The target is the protein component of ribonuclease P from an Omnitrophica bacterium.

Target sequence: MQFKKGRAVSIRSRKEIEKIIQESKKYRTNNFLVSVRRNNSEEMRYAIVIPKKKIKKAVPRSRLRRLLREALFTRSLKLKGNDILCLVIRPLDVKGLDFQDVYRELNVVLDKIGNSN

Starting minibinder: MLEELKDYDYDNLSEEEREEVKDILIETMASIMESAGEEFDEEEFSSNADFEKLKNYLVDNEDIEDELDPGDYLEQIEFLLNPDDFDIDEE

This is the structural model for those sequences.
């Protein structure tokens, strides 16, 4: 269990991730499909889902997860009240990625979500 | 893609209608795989897939059609059907 100041909570249940996938608005970037659903809390809740077929080694997946989490947390106050699921949809060369690459790509979608709230 | 599925009464499907829905779901999945540039093994899919989850996803996600090509949601479908193939931050 993890409590964080800033109102961001990781969604770690497959069942909850499935509910978001089945009932959400979808936004696409080049590498990510972002699923968004309103929640009834003061928190941004988030999940990061990475297909093993697209990024086969565990260390790159762990690094990409960290970069995506940091990008979402940067916007967490503006995204409160939303469940955000970020799904990787393309193979990525994670070795050459940095935070700015990930943040810039996600932010195109996150701006659309923040304006709705 | 979704119009064929909306005319069924899912609480009262006959055996014939159950097979019709299954065939529609297989054809829809084949179209999604083709749009994504992936090969589709229809026999393996027909034998192993959770068709109820696929049907629910396709019927319940109204926003799929507005801004996305069919292939764009393939990875969500694959997660619903085969979550062990994905890395998530589980407890």

All structures and binding outcomes here are predictions from models of the complex, not measurements.

## Step 1: Tyr57 and Gln76

What happens when the binder takes Tyr57Phe in helix 4 and Gln76Leu in helix 5? Together they are predicted to be harmless. Phe57 rests on the target's Ile21, as tyrosine does. Leu76 keeps glutamine's packing against target Ile21, Lys26, Leu33 and Leu87, but cannot make its hydrogen bonds to Lys26 and Ser35. With no gain, the starting design remains the parent sequence.

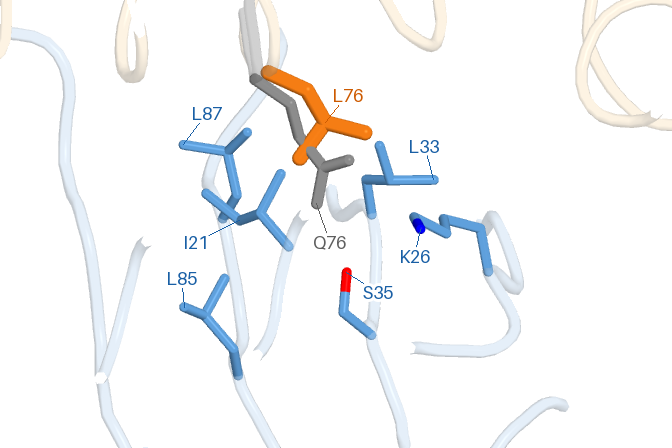
Gln76Leu near target Ile21, Lys26, Leu33, Ser35 and Leu87, with the old side chain gray, the new one orange and target residues blue. The close-ups each come from a single predicted structure, whose polar contacts are dashed; a bond that most other predictions lack is treated as absent in the text.

## Step 2: Phe86

How does Phe86Gln fare in the binder's tail loop? Predicted affinity is far lower, and the change is dropped. Phe86 lies against the target's Val49, Pro51 and Leu87, while the glutamine variant cannot be placed reliably. A polar amide is probably a poor substitute for a broad ring on this nonpolar patch.

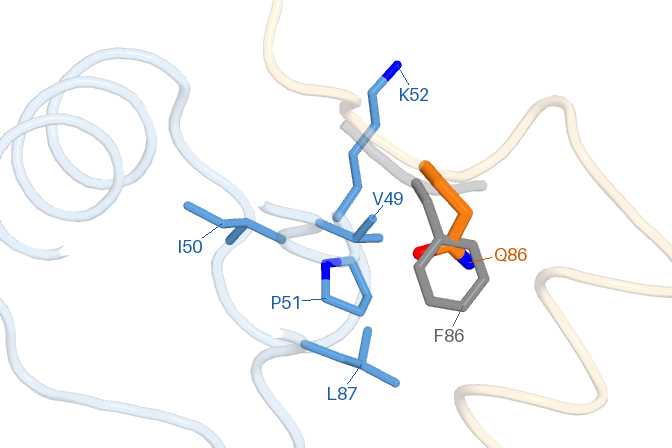
Phe86Gln beside target Val49, Pro51 and Leu87.

## Step 3: Leu80

What does Leu80Lys do in helix 5? It is expected to reduce affinity sharply and is not kept. Leucine nestles against the target's Glu18, Ile21 and Gln22. Lysine might seem a natural partner for Glu18, yet no dependable complex emerges, perhaps because its charge would be partly buried beside Ile21.

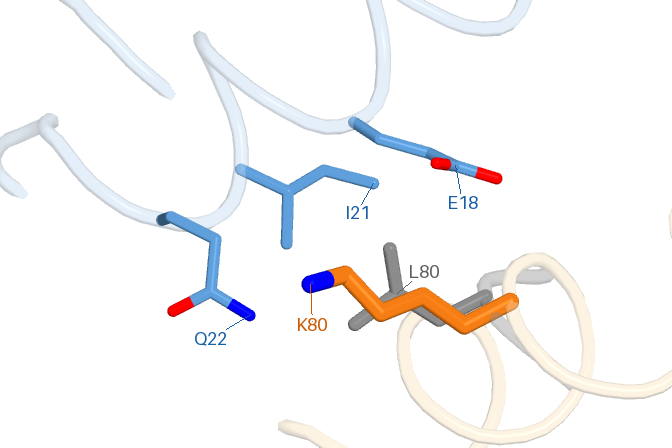
Leu80Lys with target Glu18, Ile21 and Gln22.

## Step 4: Lys53

What comes of Lys53Phe in the binder's helix 4? It is predicted to weaken binding greatly, so lysine stays. This lysine forms a salt bridge with the target's Glu18, which phenylalanine cannot do, and the variant's position on the target is uncertain. The charge pair likely helps to set the helix in place.

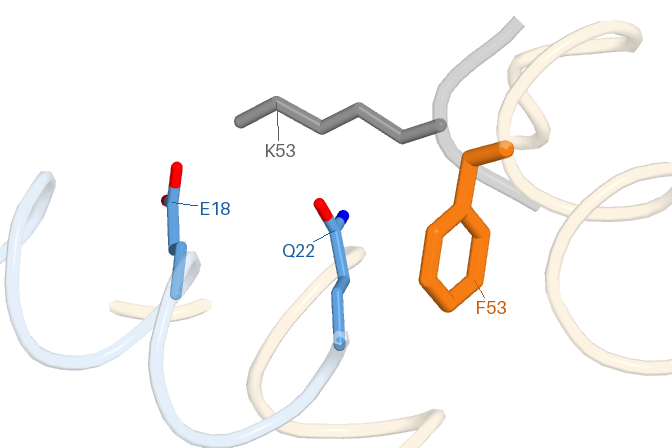
Lys53Phe next to target Glu18 and Gln22.

## Step 5: Leu80 and Glu90

How about Leu80Phe in helix 5, with Glu90Asp in the tail? Predicted affinity hardly moves, and the parent sequence stands. Phe80 covers the same target residues as leucine, so this site seems to have room for a larger hydrophobic group. Either acid at position 90 only grazes target Arg12. Elsewhere, binder Asp60 gains a hydrogen bond to Gln22, while Gln76 loses its bond to Lys26.

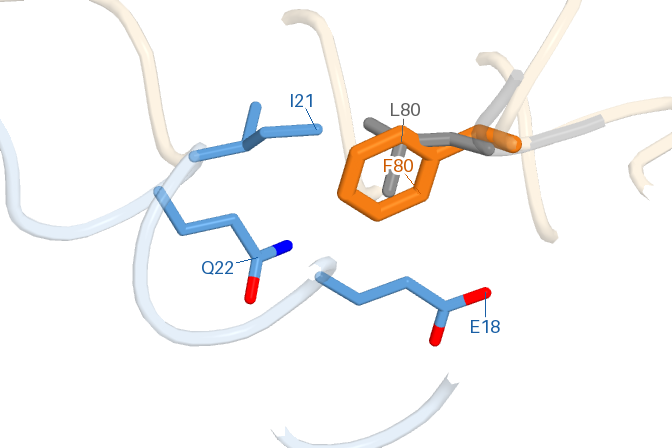
Leu80Phe against target Glu18, Ile21 and Gln22.

## Step 6: Gln76 and Phe86

What follows from pairing Gln76Tyr with Phe86Met? The combination is predicted to be very harmful and is discarded. The model gives no trustworthy arrangement to inspect. Tyrosine may crowd the space among target Ile21, Lys26 and Leu33, or flexible methionine may cover Val49 and Pro51 less well than a ring. Either change could be responsible.

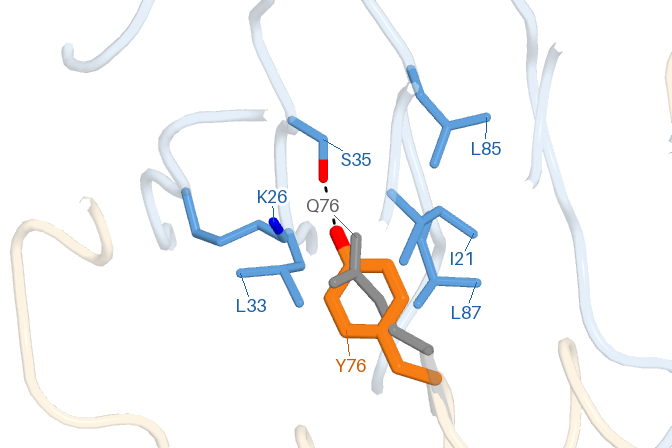
Gln76Tyr among target Ile21, Lys26, Leu33, Ser35 and Leu87.

## Step 7: Glu90

What is the effect of Glu90Val, near the binder's C terminus? It is expected to leave affinity about the same and is not adopted. Valine leans on target Arg12, which glutamate only brushes. Binder Glu91 also adds a backbone hydrogen bond to Arg12, and Asp87 settles against target Ile50. Extra contacts at a presumably mobile chain end may be worth little.

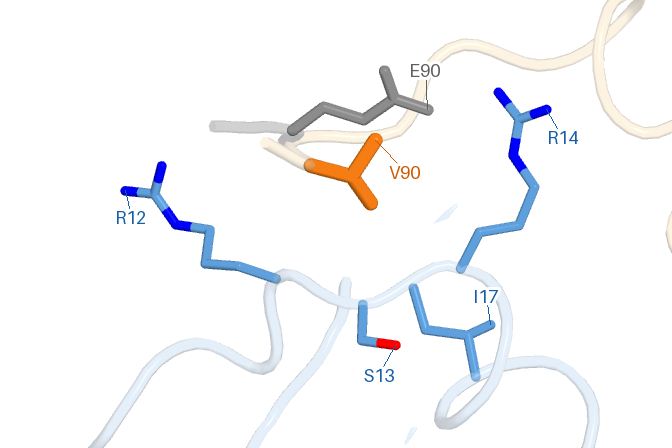
Glu90Val near target Arg12, Ser13, Arg14 and Ile17.

## Step 8: Asp63

How does the binder respond to Asp63Arg, in the loop after helix 4? This charge reversal is predicted to be harmless, though it offers no reason to switch. Aspartate skims the target's Ser24, Lys25 and Lys26, and arginine is just as loosely associated with Glu23, Ser24 and Lys26. Neither seems close enough for its charge to matter.

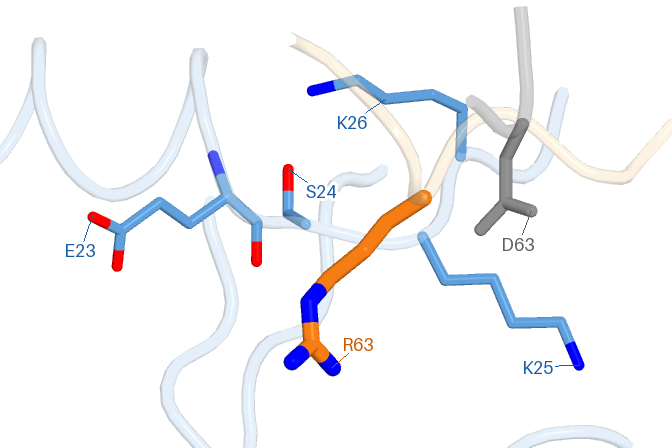
Asp63Arg alongside target Glu23, Ser24, Lys25 and Lys26.

## Step 9: Glu75 and Glu90

What do Glu75Leu in helix 5 and Glu90Asn in the tail do together? Predicted affinity is essentially unchanged, and neither is carried forward. Glu75 forms a salt bridge with target Lys54 and touches Leu87 and Ile89. Leucine gives up the bridge and packs against Pro51, Lys54 and Ile89, which may compensate. Asn90 makes no lasting contact. Binder Asp89 picks up a salt bridge to Arg65, while Tyr57, Leu68 and Gln76 lose some packing.

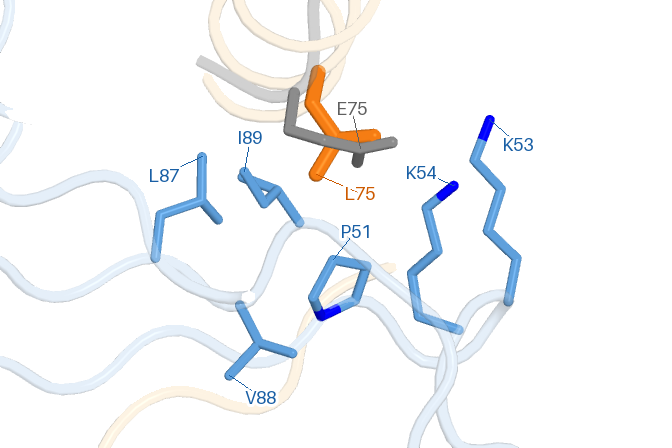
Glu75Leu with target Pro51, Lys54, Leu87 and Ile89.

## Step 10: Glu75 and Asp89

And if Glu75Leu comes with the tail change Asp89Trp? This pair is predicted neither to strengthen nor to weaken binding, so the parent sequence holds. Leu75 sits as in the previous step. Where Asp89 touches target Arg65, tryptophan lies against Arg12 and Arg14, and binder Glu90 takes over at Arg65 while also bonding to Tyr46 and Arg69. The tail's end appears to have several comparable ways to lie.

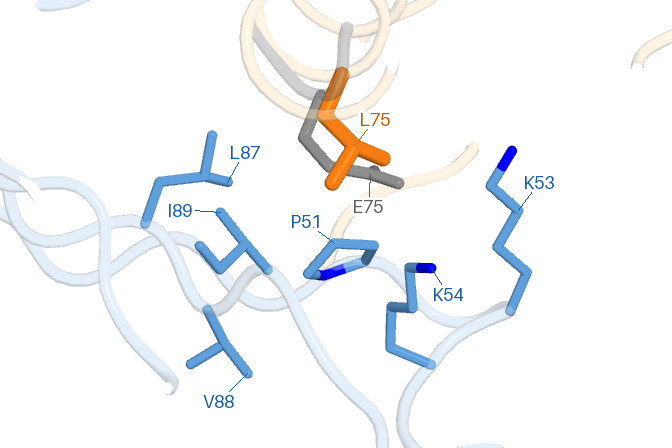
Glu75Leu near target Pro51, Lys54, Leu87 and Ile89.

## Step 11: Asp72 and Phe86

Where do Asp72Glu in helix 5 and Phe86Arg lead? Predicted affinity falls steeply, and both are rejected. Asp72 forms a salt bridge with target Arg28, which glutamate could in principle keep, but the variant finds no convincing fit. Arg86 is the likelier culprit, since it brings positive charge to a nonpolar patch on an already basic protein, although this pair cannot prove it.

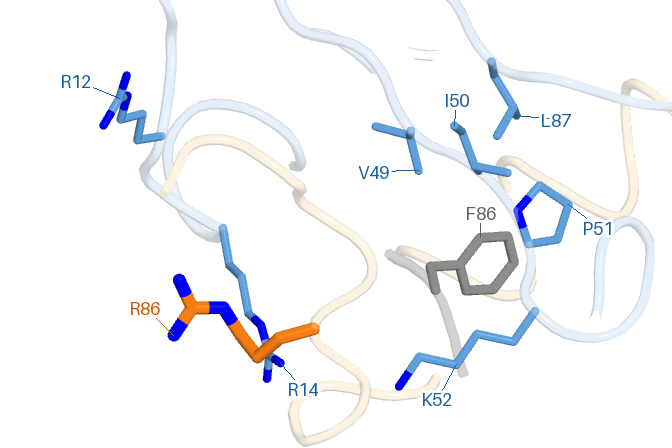
Phe86Arg overlaid on the parent's pose, with target Arg12, Arg14, Val49, Pro51 and Leu87.

## Step 12: Phe79 and Phe86

What about Phe79Tyr in helix 5 together with Phe86Leu? They are expected to reduce affinity greatly and are set aside. Phe79 presses on the target's Ile17, Ile21 and Val49, next to the patch under Phe86. No reliable complex is available for the variant. A buried hydroxyl at 79, a smaller side chain at 86, or both could explain the loss.

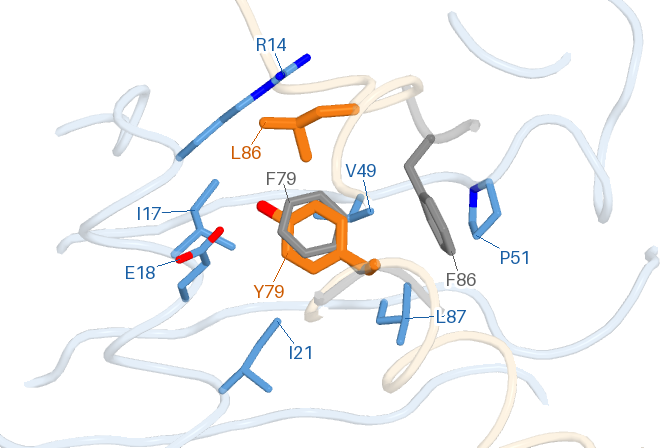
Phe79Tyr and Phe86Leu by target Ile17, Ile21, Val49, Pro51 and Leu87.

## Step 13: Ile64

What does Ile64Gln do in the loop after helix 4? It is predicted to strengthen binding, and this variant becomes the parent sequence. Isoleucine has no consistent contact with the target, whereas glutamine hydrogen-bonds to the backbone of Ser24 and Lys26 and packs against Lys26. Its amide probably suits this exposed backbone, which a hydrocarbon side chain cannot bond to. Nearby, binder Asn56 and Asp60 gain hydrogen bonds to Gln22, and Tyr57 reaches Lys26, though Leu68 leaves Arg28.

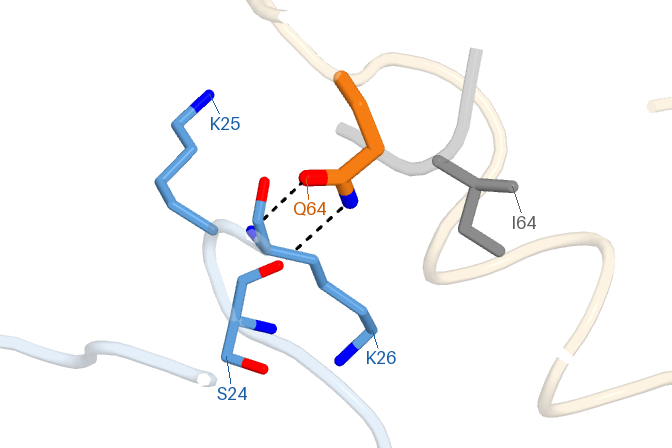
Ile64Gln by target Ser24, Lys25 and Lys26, with the old binder overlaid on the new pose.

## Step 14: Glu91

How does Glu91Asp fare at the binder's last residue? It is predicted to be harmless but brings no gain, so glutamate stays. Glu91 rests against target Arg12, and the shorter aspartate only just reaches it. That contact seems to contribute little.

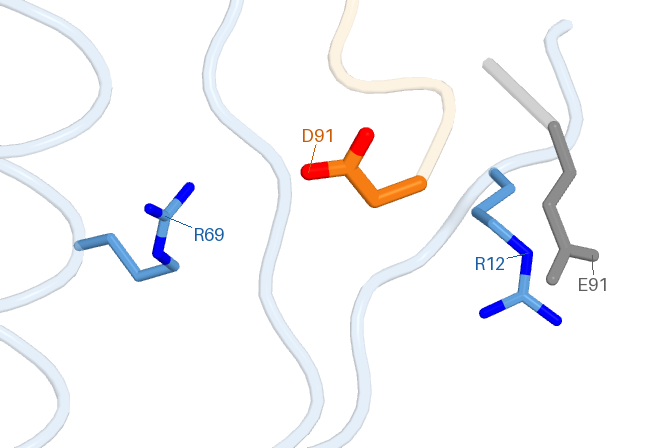
Glu91Asp near target Arg12 and Arg69, with the old binder overlaid on the new pose.

## Step 15: Thr28 and Asp60

What happens with Thr28Ile in helix 2 and Asp60Asn in helix 4? Predicted affinity is higher, and both join Gln64 in the parent sequence. Binder position 28 has no regular contact with the target in either form. At 60, aspartate's hydrogen bond to target Gln22 gives way to asparagine packing against Glu23. Hydrogen bonds to Gln22 now come from the backbone of binder Lys53 and Tyr57 instead of Asn56, and Asp89 loses a salt bridge to Arg12.

Removing a negative charge near Glu23 may let helix 4 sit better, while isoleucine may steady the binder's own fold. Neither change is tested alone, so the credit cannot be assigned.

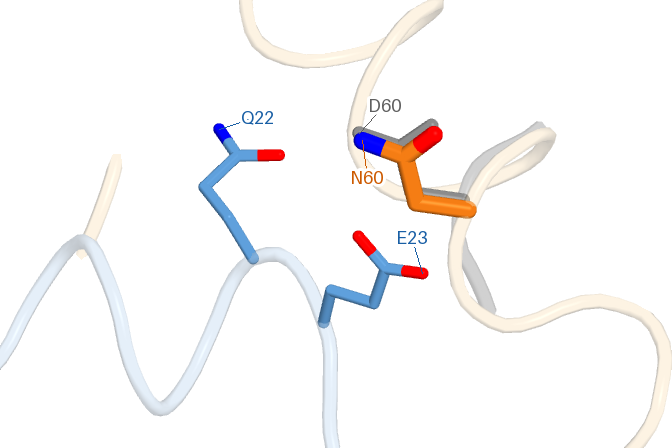
Asp60Asn beside target Gln22 and Glu23.

## Step 16: Leu68

What comes of Leu68Phe, in the loop before helix 5? It is predicted to be harmful, and leucine is retained. Leu68 touches target Lys26, but the ring finds no stable contact. Binder Asn61 also loses its hydrogen bonds to the backbone of Ile21 and Ser24 and its packing on Lys26. The bulkier residue may shift this region, at a cost that a new salt bridge from binder Glu65 to Lys25 does not repay.

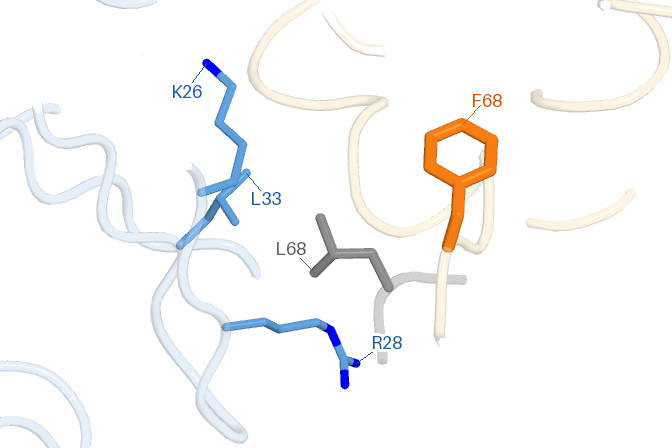
Leu68Phe with target Lys26, Arg28 and Leu33.

## Step 17: Gln76

What does Gln76Leu do alone, in the current parent sequence? It is predicted to weaken binding severely and is not kept. As in step 1, leucine preserves the packing and forfeits the hydrogen bonds to target Lys26 and Ser35. This time, binder Asn60 also loses Glu23, and Asn61 loses its bonds to the backbone of Ile21 and Ser24. The revised interface may depend more on Gln76, or Tyr57Phe may have masked the cost earlier. A change tolerated in one setting need not be tolerated in another.

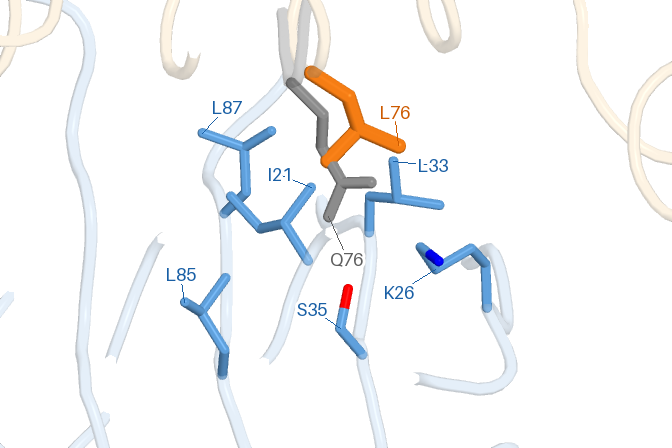
Gln76Leu among target Ile21, Lys26, Leu33, Ser35 and Leu87.

## Step 18: Glu75

What is the result of Glu75Ala in helix 5? The change is expected to reduce affinity, so it is dropped. Alanine still touches target Leu87 but loses the salt bridge to Lys54 and the packing on Lys54 and Ile89. Binder Asn61 loses the same contacts as in step 16. Since leucine is tolerated here in earlier pairs, the missing bulk may matter more than the missing charge.

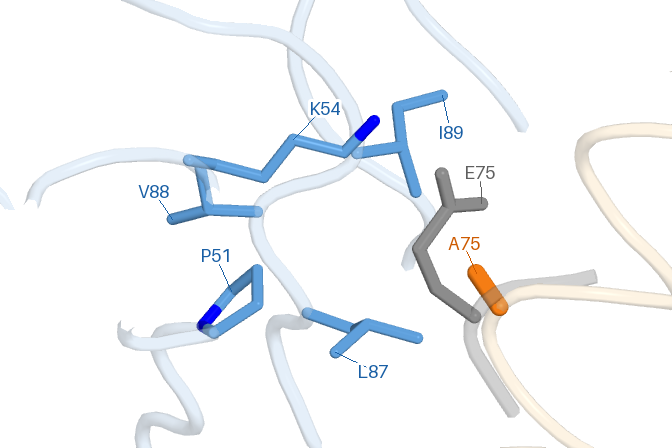
Glu75Ala near target Pro51, Lys54, Leu87 and Ile89.

## What this target wants

The best design comes from step 15 and carries Thr28Ile, Asp60Asn and Ile64Gln. Its predicted affinity is far higher than that of the starting binder, and its interface is modeled with confidence.

Final sequence: MLEELKDYDYDNLSEEEREEVKDILIEIMASIMESAGEEFDEEEFSSNADFEKLKNYLVNNEDQEDELDPGDYLEQIEFLLNPDDFDIDEE

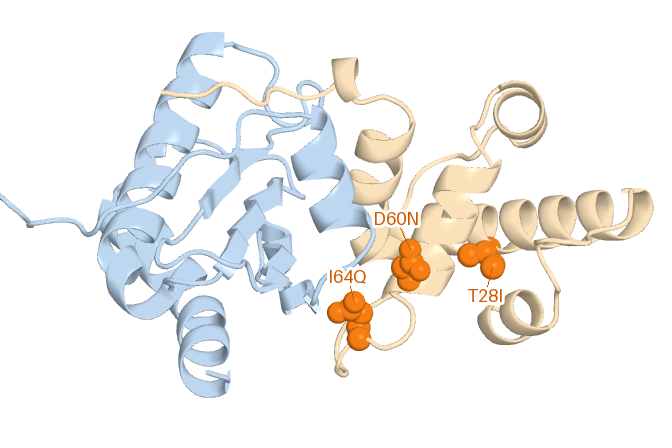
The final complex, with the target pale blue, the binder pale orange and side chains that differ from the start as orange spheres.

The predictions favor a hydrophobic center, with binder Phe79, Leu80, Phe86 and Ile88 covering the target's Ile17, Ile21, Val49, Pro51 and Leu87. Phe86 looks especially demanding: every variant that replaces it has much lower predicted affinity, although only glutamine is tested alone. Position 80 accepts leucine or phenylalanine.

Along the target's Ile21 to Lys26 stretch, the models favor neutral amides. Binder Asn61 and Gln64 bond to the exposed backbone, Gln76 bonds to Lys26 and Ser35, and Asn60 lies against Glu23. Around these, binder Lys53 pairs with Glu18, while Asp72, Glu78, Asp84 and Asp87 meet basic target residues. Position 75 seems to need enough length to reach target Lys54 and Ile89.

The predictions argue against polar or charged residues in the hydrophobic center, against losing binder Lys53 or Gln76, and against a ring at 68 or alanine at 75. Position 63 and the last three residues tolerate the changes tried, but offer no predicted gain.